Side-chain preferences of a minibinder against an SseB N-terminal domain protein

The surface this binder covers is a largely hydrophobic stretch of helix and neighbouring strands, with exposed backbone edges and an arginine available for pairing. It belongs to an SseB protein N-terminal domain-containing protein from Phycisphaerae. The 69-residue binder meets it with two helices, each followed by a loop. All structures and binding effects here are computed, not measured.

Target: MVRIETTTYDHAVEQLHQTGTTQARKRVWDLINSQPSLYFVQCGSGSSVVPWVMFEGDEPMAMVFTSWERAKQAAASCIEQKHEIRVVGLPTNAASMYINAIAAQGVPTVCFNHGPQRFDAPMDEVLIAVGSLTRL

Starting binder: SRREREEARFERRFLEAFREAGALFFNDERVPPTREVVREILAGFFSLMELFARALREGRRGNLFDLDR

In silico complex, binder last:
Amino acid sequence: MVRIETTTYDHAVEQLHQTGTTQARKRVWDLINSQPSLYFVQCGSGSSVVPWVMFEGDEPMAMVFTSWERAKQAAASCIEQKHEIRVVGLPTNAASMYINAIAAQGVPTVCFNHGPQRFDAPMDEVLIAVGSLTRL
Amino acid sequence: SRREREEARFERRFLEAFREAGALFFNDERVPPTREVVREILAGFFSLMELFARALREGRRGNLFDLDR
């Protein structure tokens, strides 16, 4: 079954991967900023869970997703089944605050939609781009 | 403590952000943004801070929630 929030975002990320241009990168951010919610994974055992942050190489990354299905799928491929997984969808204002809280702990990078269509950005860029979602 | 007051302030701001949106997703289910749900979502942040600090000191890799093993 094909659930297709994937058409526009994945296409934009593919263009960014192929070209590396500022314009292609801006288009990806515009699509992320157009989402009504962002999704996060919390993981642990029992009733005690923490936000999913993972080292890839030497770099810790906060894991963020544009849909529930993407978060669930990535967690299934990256997290052993012995762990309990909780997906949390946060509206844009709360999502930006959640990311800011992770940033305050020193996490330097965010990975959007881990997998073949991933988009990585340094936290400084994320805080600017996602912070603009918080319109008064 | 000063830290506890800062955390309470963050919780209130976080809850206010949810009220503007009216709902959040908890797994595949829309739920109201009660204080209890918000506290549950935020409960792991202090554990994350400790895990992250420890991972840096020890040079450990992988998912941070596994560092207690």

Each candidate is compared with the parent, meaning the best design so far, and only an improvement replaces it. Mutations are always in the binder.

1. R13H changes a first-helix arginine that rests on target M97. With R13H, predicted affinity falls. No reliable bound structure emerges, but histidine may lack the reach to cover the methionine.

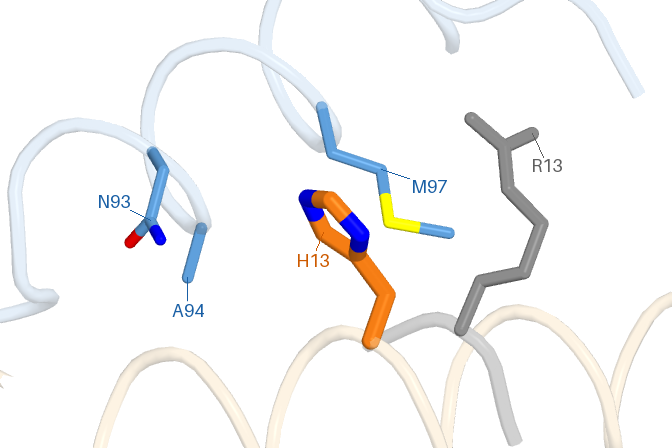
R13H near target N93, A94 and M97, with the old side chain gray, the new one orange and target residues blue. Dashes in these pictures mark polar contacts in a single prediction; the text goes by what most predictions agree on, which may be fewer bonds.

2. I41E replaces a second-helix isoleucine that contacts target V88 and Y98 and makes a backbone hydrogen bond to Q42. This is modelled as an affinity-reducing change. The binder's placement becomes uncertain, plausibly because burying a carboxylate in a hydrophobic patch is costly.

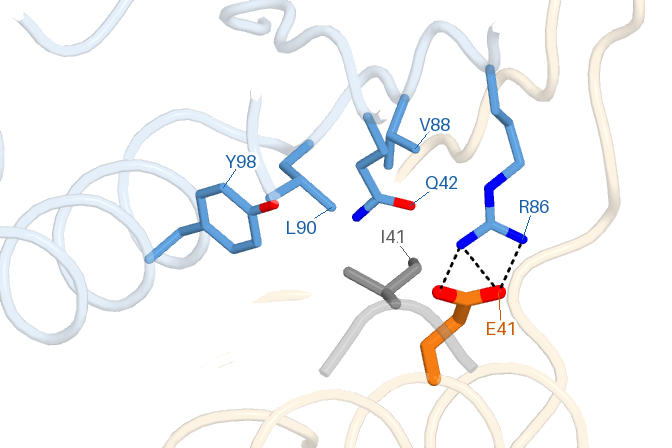
I41E among target Q42, R86, V88, L90 and Y98.

3. G44F and R60F alter a second-helix glycine grazing target V49, V50 and P51, and a loop arginine grazing target F55. Predicted recognition is poorer than in the parent. The complex cannot be modelled confidently. A ring at 44 may crowd the target, though either mutation could be responsible.

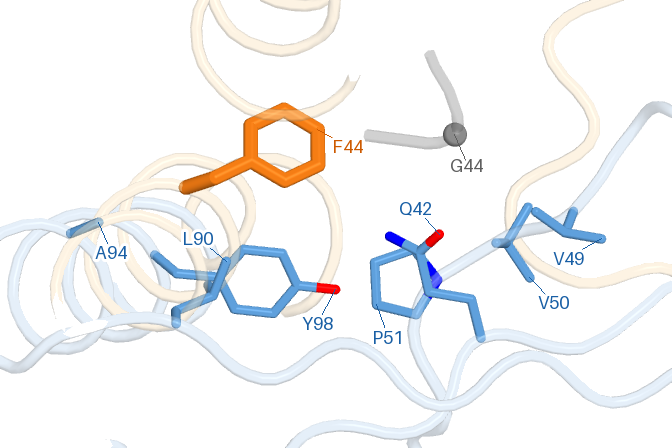
G44F, laid onto the parent's pose, with target Q42, V49, V50, P51 and Y98.

4. A21I and F25L both affect the first loop, where A21 touches target P91, and F25 touches target Y39 and pairs backbones with G89. The computed verdict is detrimental. Without a dependable pose, crowding by the branched isoleucine is only a guess.

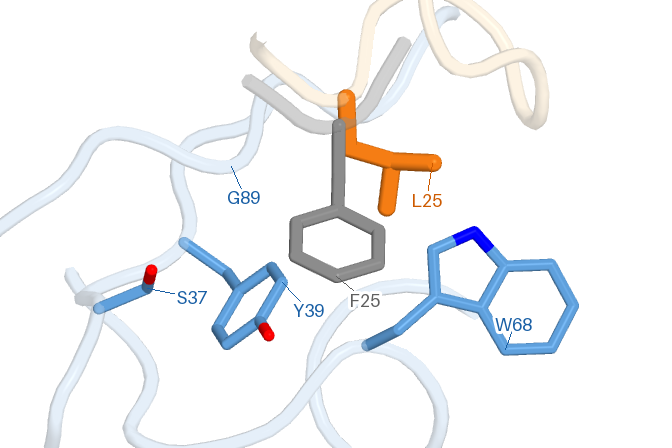
F25L beside target S37, Y39, W68 and G89.

5. Consider L64F in the last loop, where leucine contacts target V53 and F55 and pairs backbones with V53. It tends to leave predicted binding alone. Phenylalanine keeps only the V53 packing, and the binder also loses packing against target Y39 and P60, so the contacts do not explain the tie.

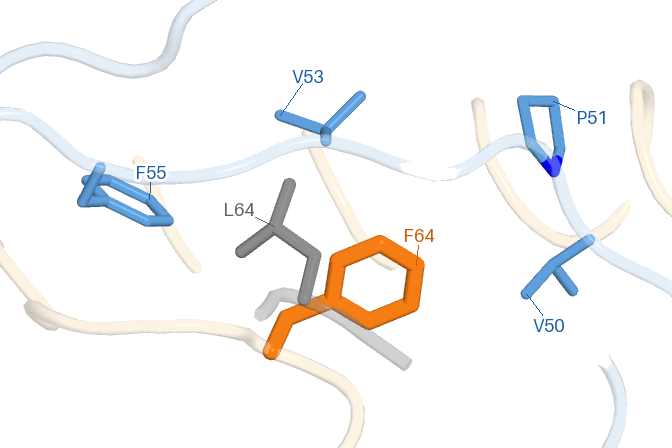
L64F with target V50, P51, V53 and F55.

6. R13M swaps the arginine lying on target M97. With R13M, modelled affinity stays about where it was. Methionine preserves that contact, and binder A17 adds a backbone hydrogen bond to target N93. Together with R13H, this suggests that length and flexibility matter more here than charge.

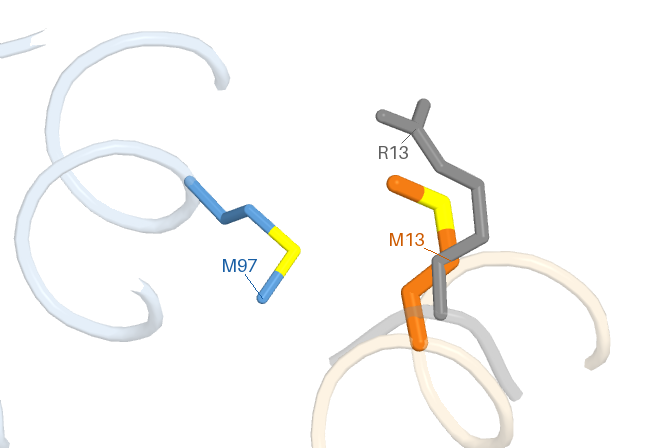
R13M next to target M97.

7. F14L and F26E replace a first-helix ring seated on target L90, A94 and Y98, and a loop ring against target R86. The pair is predicted to reduce affinity. No convincing pose results. Leucine may underfill the hydrophobic patch, or glutamate may cover the arginine poorly.

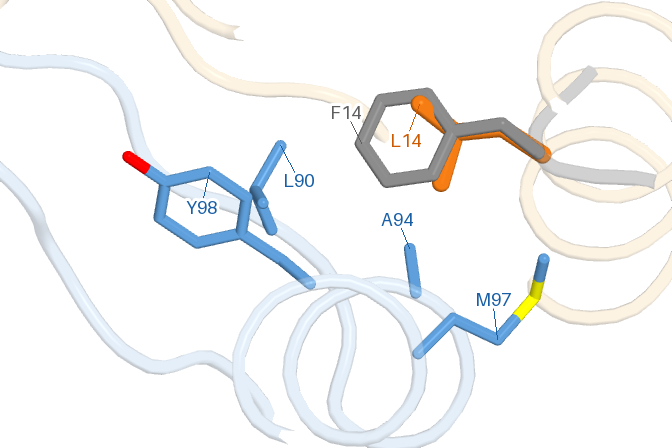
F14L facing target L90, A94, M97 and Y98.

8. F25Q changes the loop residue that touches target Y39 and pairs with G89. Computed recognition is about equal to the parent's. Glutamine retains the backbone bond and lies against target Y39, W68 and G89, so the aromatic ring appears dispensable.

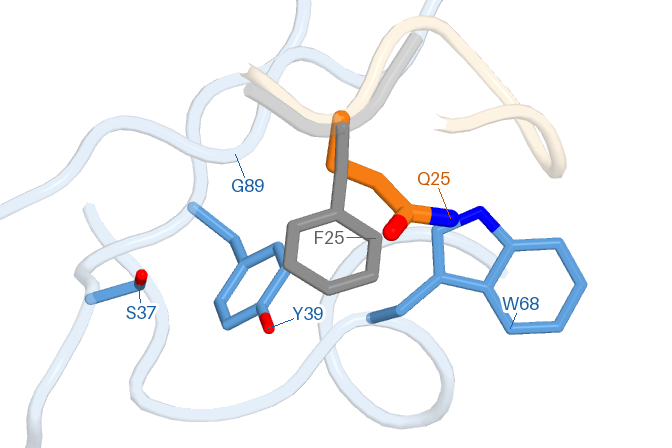
F25Q beside target S37, Y39, W68 and G89.

9. M49E replaces a second-helix methionine that leans on target Q105 and makes a backbone hydrogen bond to it. The predicted verdict is beneficial, and this candidate becomes the parent. Glutamate keeps the bond without the packing, while binder A43 gains target S47 and binder F25 loses target Y39. A charged group may suit this polar neighbourhood, though the contacts give no clear reason.

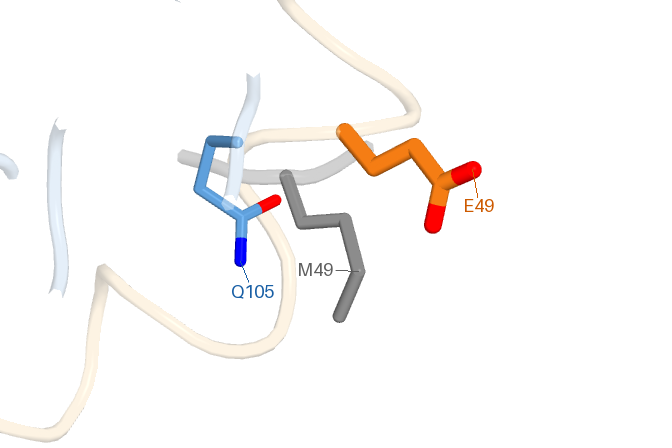
M49E next to target Q105.

10. Consider D28G, at a first-loop aspartate resting on target W68. It tends to worsen modelled binding. Glycine hardly reaches the tryptophan, although binder N27 and E40 gain contacts with target R86. Lost packing and a floppier loop are both plausible costs.

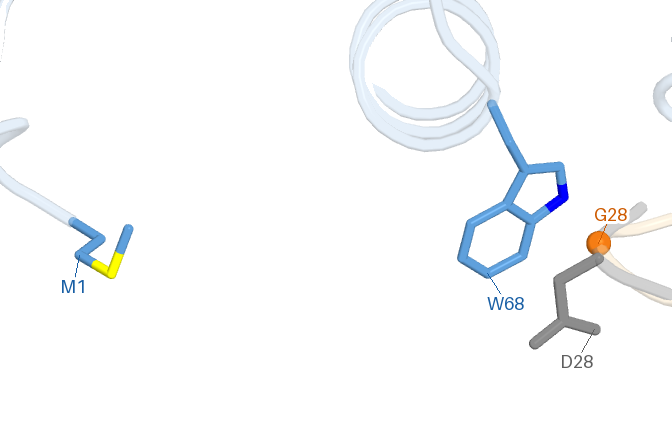
D28G with target M1 and W68.

11. F52W enlarges a second-helix residue that only brushes target F55 and Q105 in this parent. Predicted affinity holds roughly steady. Tryptophan contacts target F55, P60 and G106 and hydrogen-bonds to the Q105 backbone. However, binder A43, E49 and L64 lose interactions with target S47, Q105 and F55 respectively, which may cancel the gain.

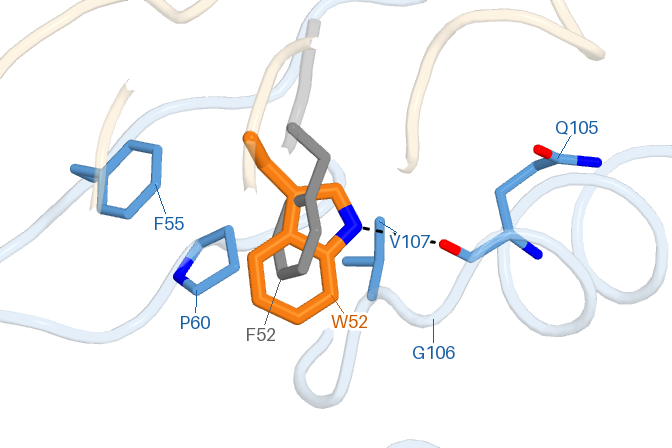
F52W among target F55, P60, Q105, G106 and V107.

12. F45L shrinks a second-helix residue set against target P51, Y98, A101 and I102. This is computed to be an affinity-enhancing change, and it joins M49E in the parent. Leucine gives up only P51, while binder L42 reaches target Y98 and binder L48 gains a backbone hydrogen bond to target Q105. Although binder A43 loses target S47, the smaller side chain may let the helix settle better.

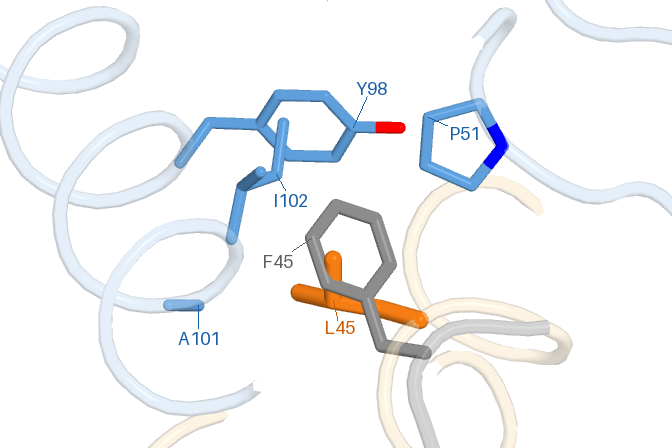
F45L facing target P51, Y98, A101 and I102.

13. F26D and F46L replace the loop ring on target R86 and V88, and a second-helix ring skimming target Q105. Predicted recognition is poorer than in the parent. Aspartate forms a salt bridge with R86 but leaves V88, and L46 has no stable contact. Binder F25, L48 and E49 gain packing, but the new contacts that came with F45L disappear, as does binder E40's packing against R86. The salt bridge apparently cannot offset these losses.

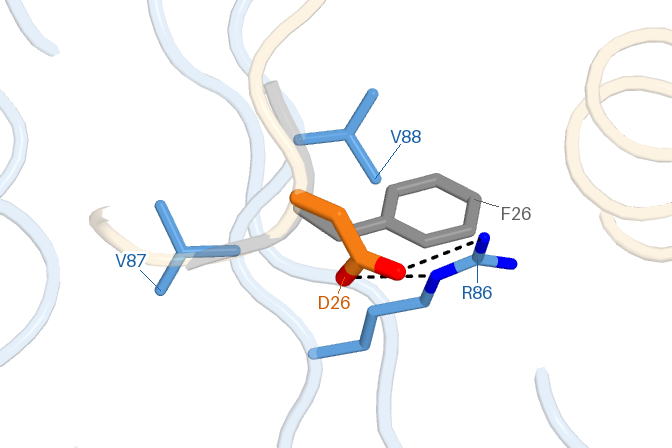
F26D beside target R86, V87 and V88.

14. F26I and F52I change the same loop ring on target R86 and V88, and the helix ring now lying on target F55 and P60. The computed verdict is strongly beneficial, and both enter the parent. I26 keeps R86 and I52 keeps P60. Binder N27 and E40 gain contacts with R86, and binder L48 reaches target V53, while binder L45 loses target I102. Compact hydrophobic residues may let their neighbours fit more closely, but neither mutation can be credited alone.

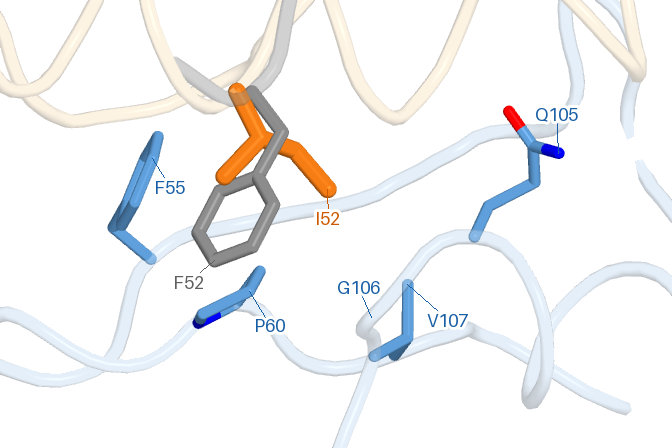
F52I among target F55, P60, Q105, G106 and V107.

15. Consider F46I, where the second-helix ring only skims target Q105. It tends to weaken predicted binding. Isoleucine touches Q105 just as lightly, but binder E40 and L48 lose their backbone hydrogen bonds to target R86 and Q105. The effect may be indirect, through how the helix sits.

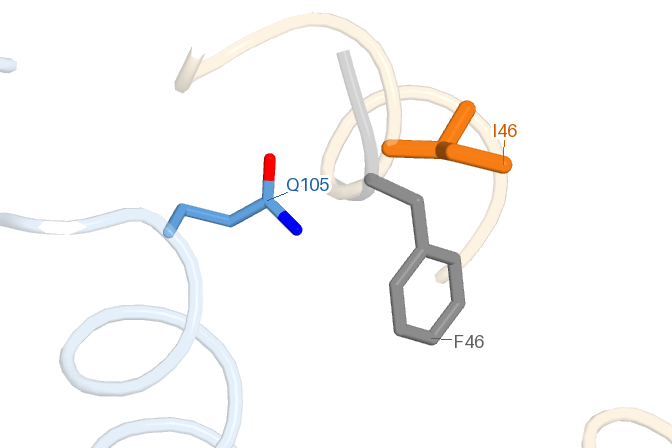
F46I next to target Q105.

16. R61V replaces a last-loop arginine that lies on target F55 and forms a salt bridge with D58. With R61V, expected affinity is essentially unchanged. Valine merely grazes target F55 and G57, suggesting that the bridge contributes little, perhaps because water competes for both charges.

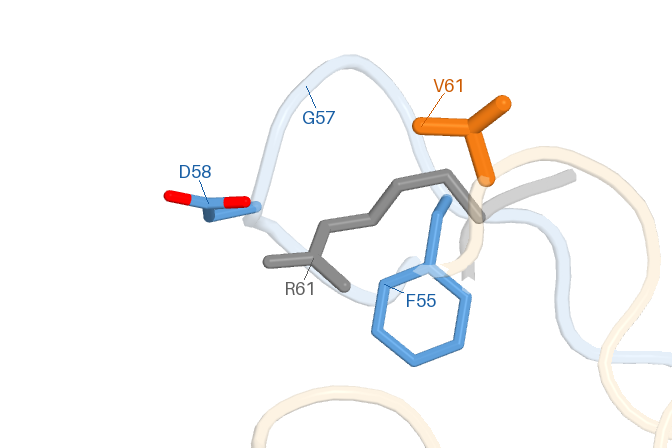
R61V near target F55, G57 and D58.

17. S47R and I52N alter second-helix residues that respectively brush target Q105 and rest on target P60. The pair is modelled as affinity-neutral, so the parent stands. R47 hydrogen-bonds to target S48, N52 shifts onto target F55, and binder A43, L45 and F46 add contacts. These gains may be balanced by binder E40 losing its backbone bond to target R86 and binder R61 releasing target F55 and D58.

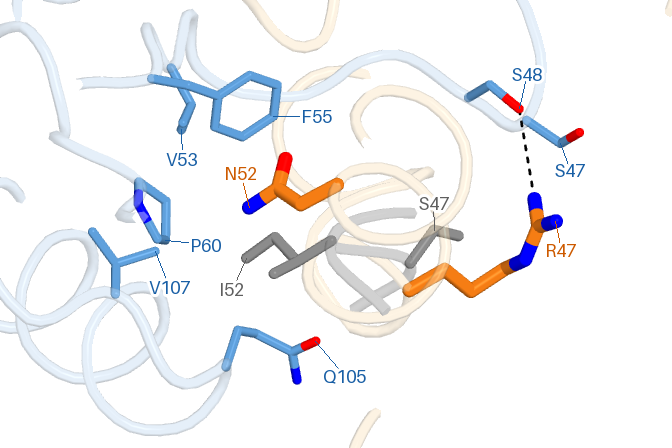
S47R and I52N with target S47, S48, F55, P60 and Q105.

The best design overall is candidate 14, which carries F26I, F45L, M49E and F52I. It is predicted to bind far better than the start, with a confidently modelled interface.

Final binder: SRREREEARFERRFLEAFREAGALFINDERVPPTREVVREILAGLFSLEELIARALREGRRGNLFDLDR

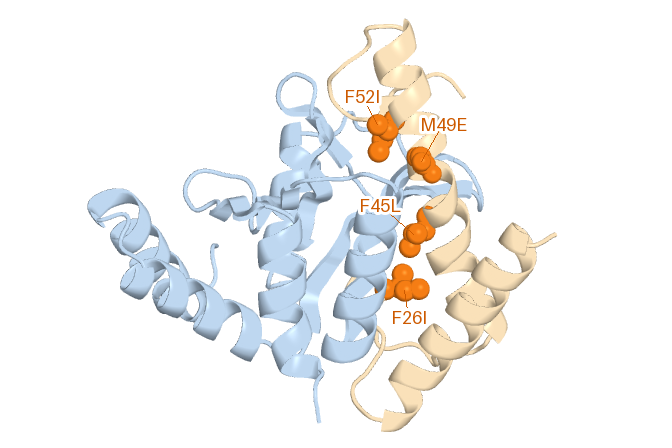
The final complex, with the target pale blue, the binder pale orange and side chains that differ from the start as orange spheres.

The predictions favor hydrophobic cover for the target helix and adjoining strands, supplied by binder F10, F14, F18, I41, L45 and L48. Leucine beats phenylalanine at 45, glutamate beats methionine at 49, and a long, flexible side chain suits 13. Isoleucines at 26 and 52 are favored as a pair, although 52 tolerates other chemistry. Around this core, binder residues 25, 27, 62 and 64 pair with the target backbone, binder E40 forms a salt bridge with target R86, and binder F65 nestles against target W52 and its neighbours. The side chains at 25 and 61 look negotiable.

The predictions disfavor glutamate at 41, histidine at 13, glycine at 28 and isoleucine at 46. Acidic residues at 26, a smaller residue at 14 and added bulk at 21 or 44 are also suspect, though each appears only alongside another mutation.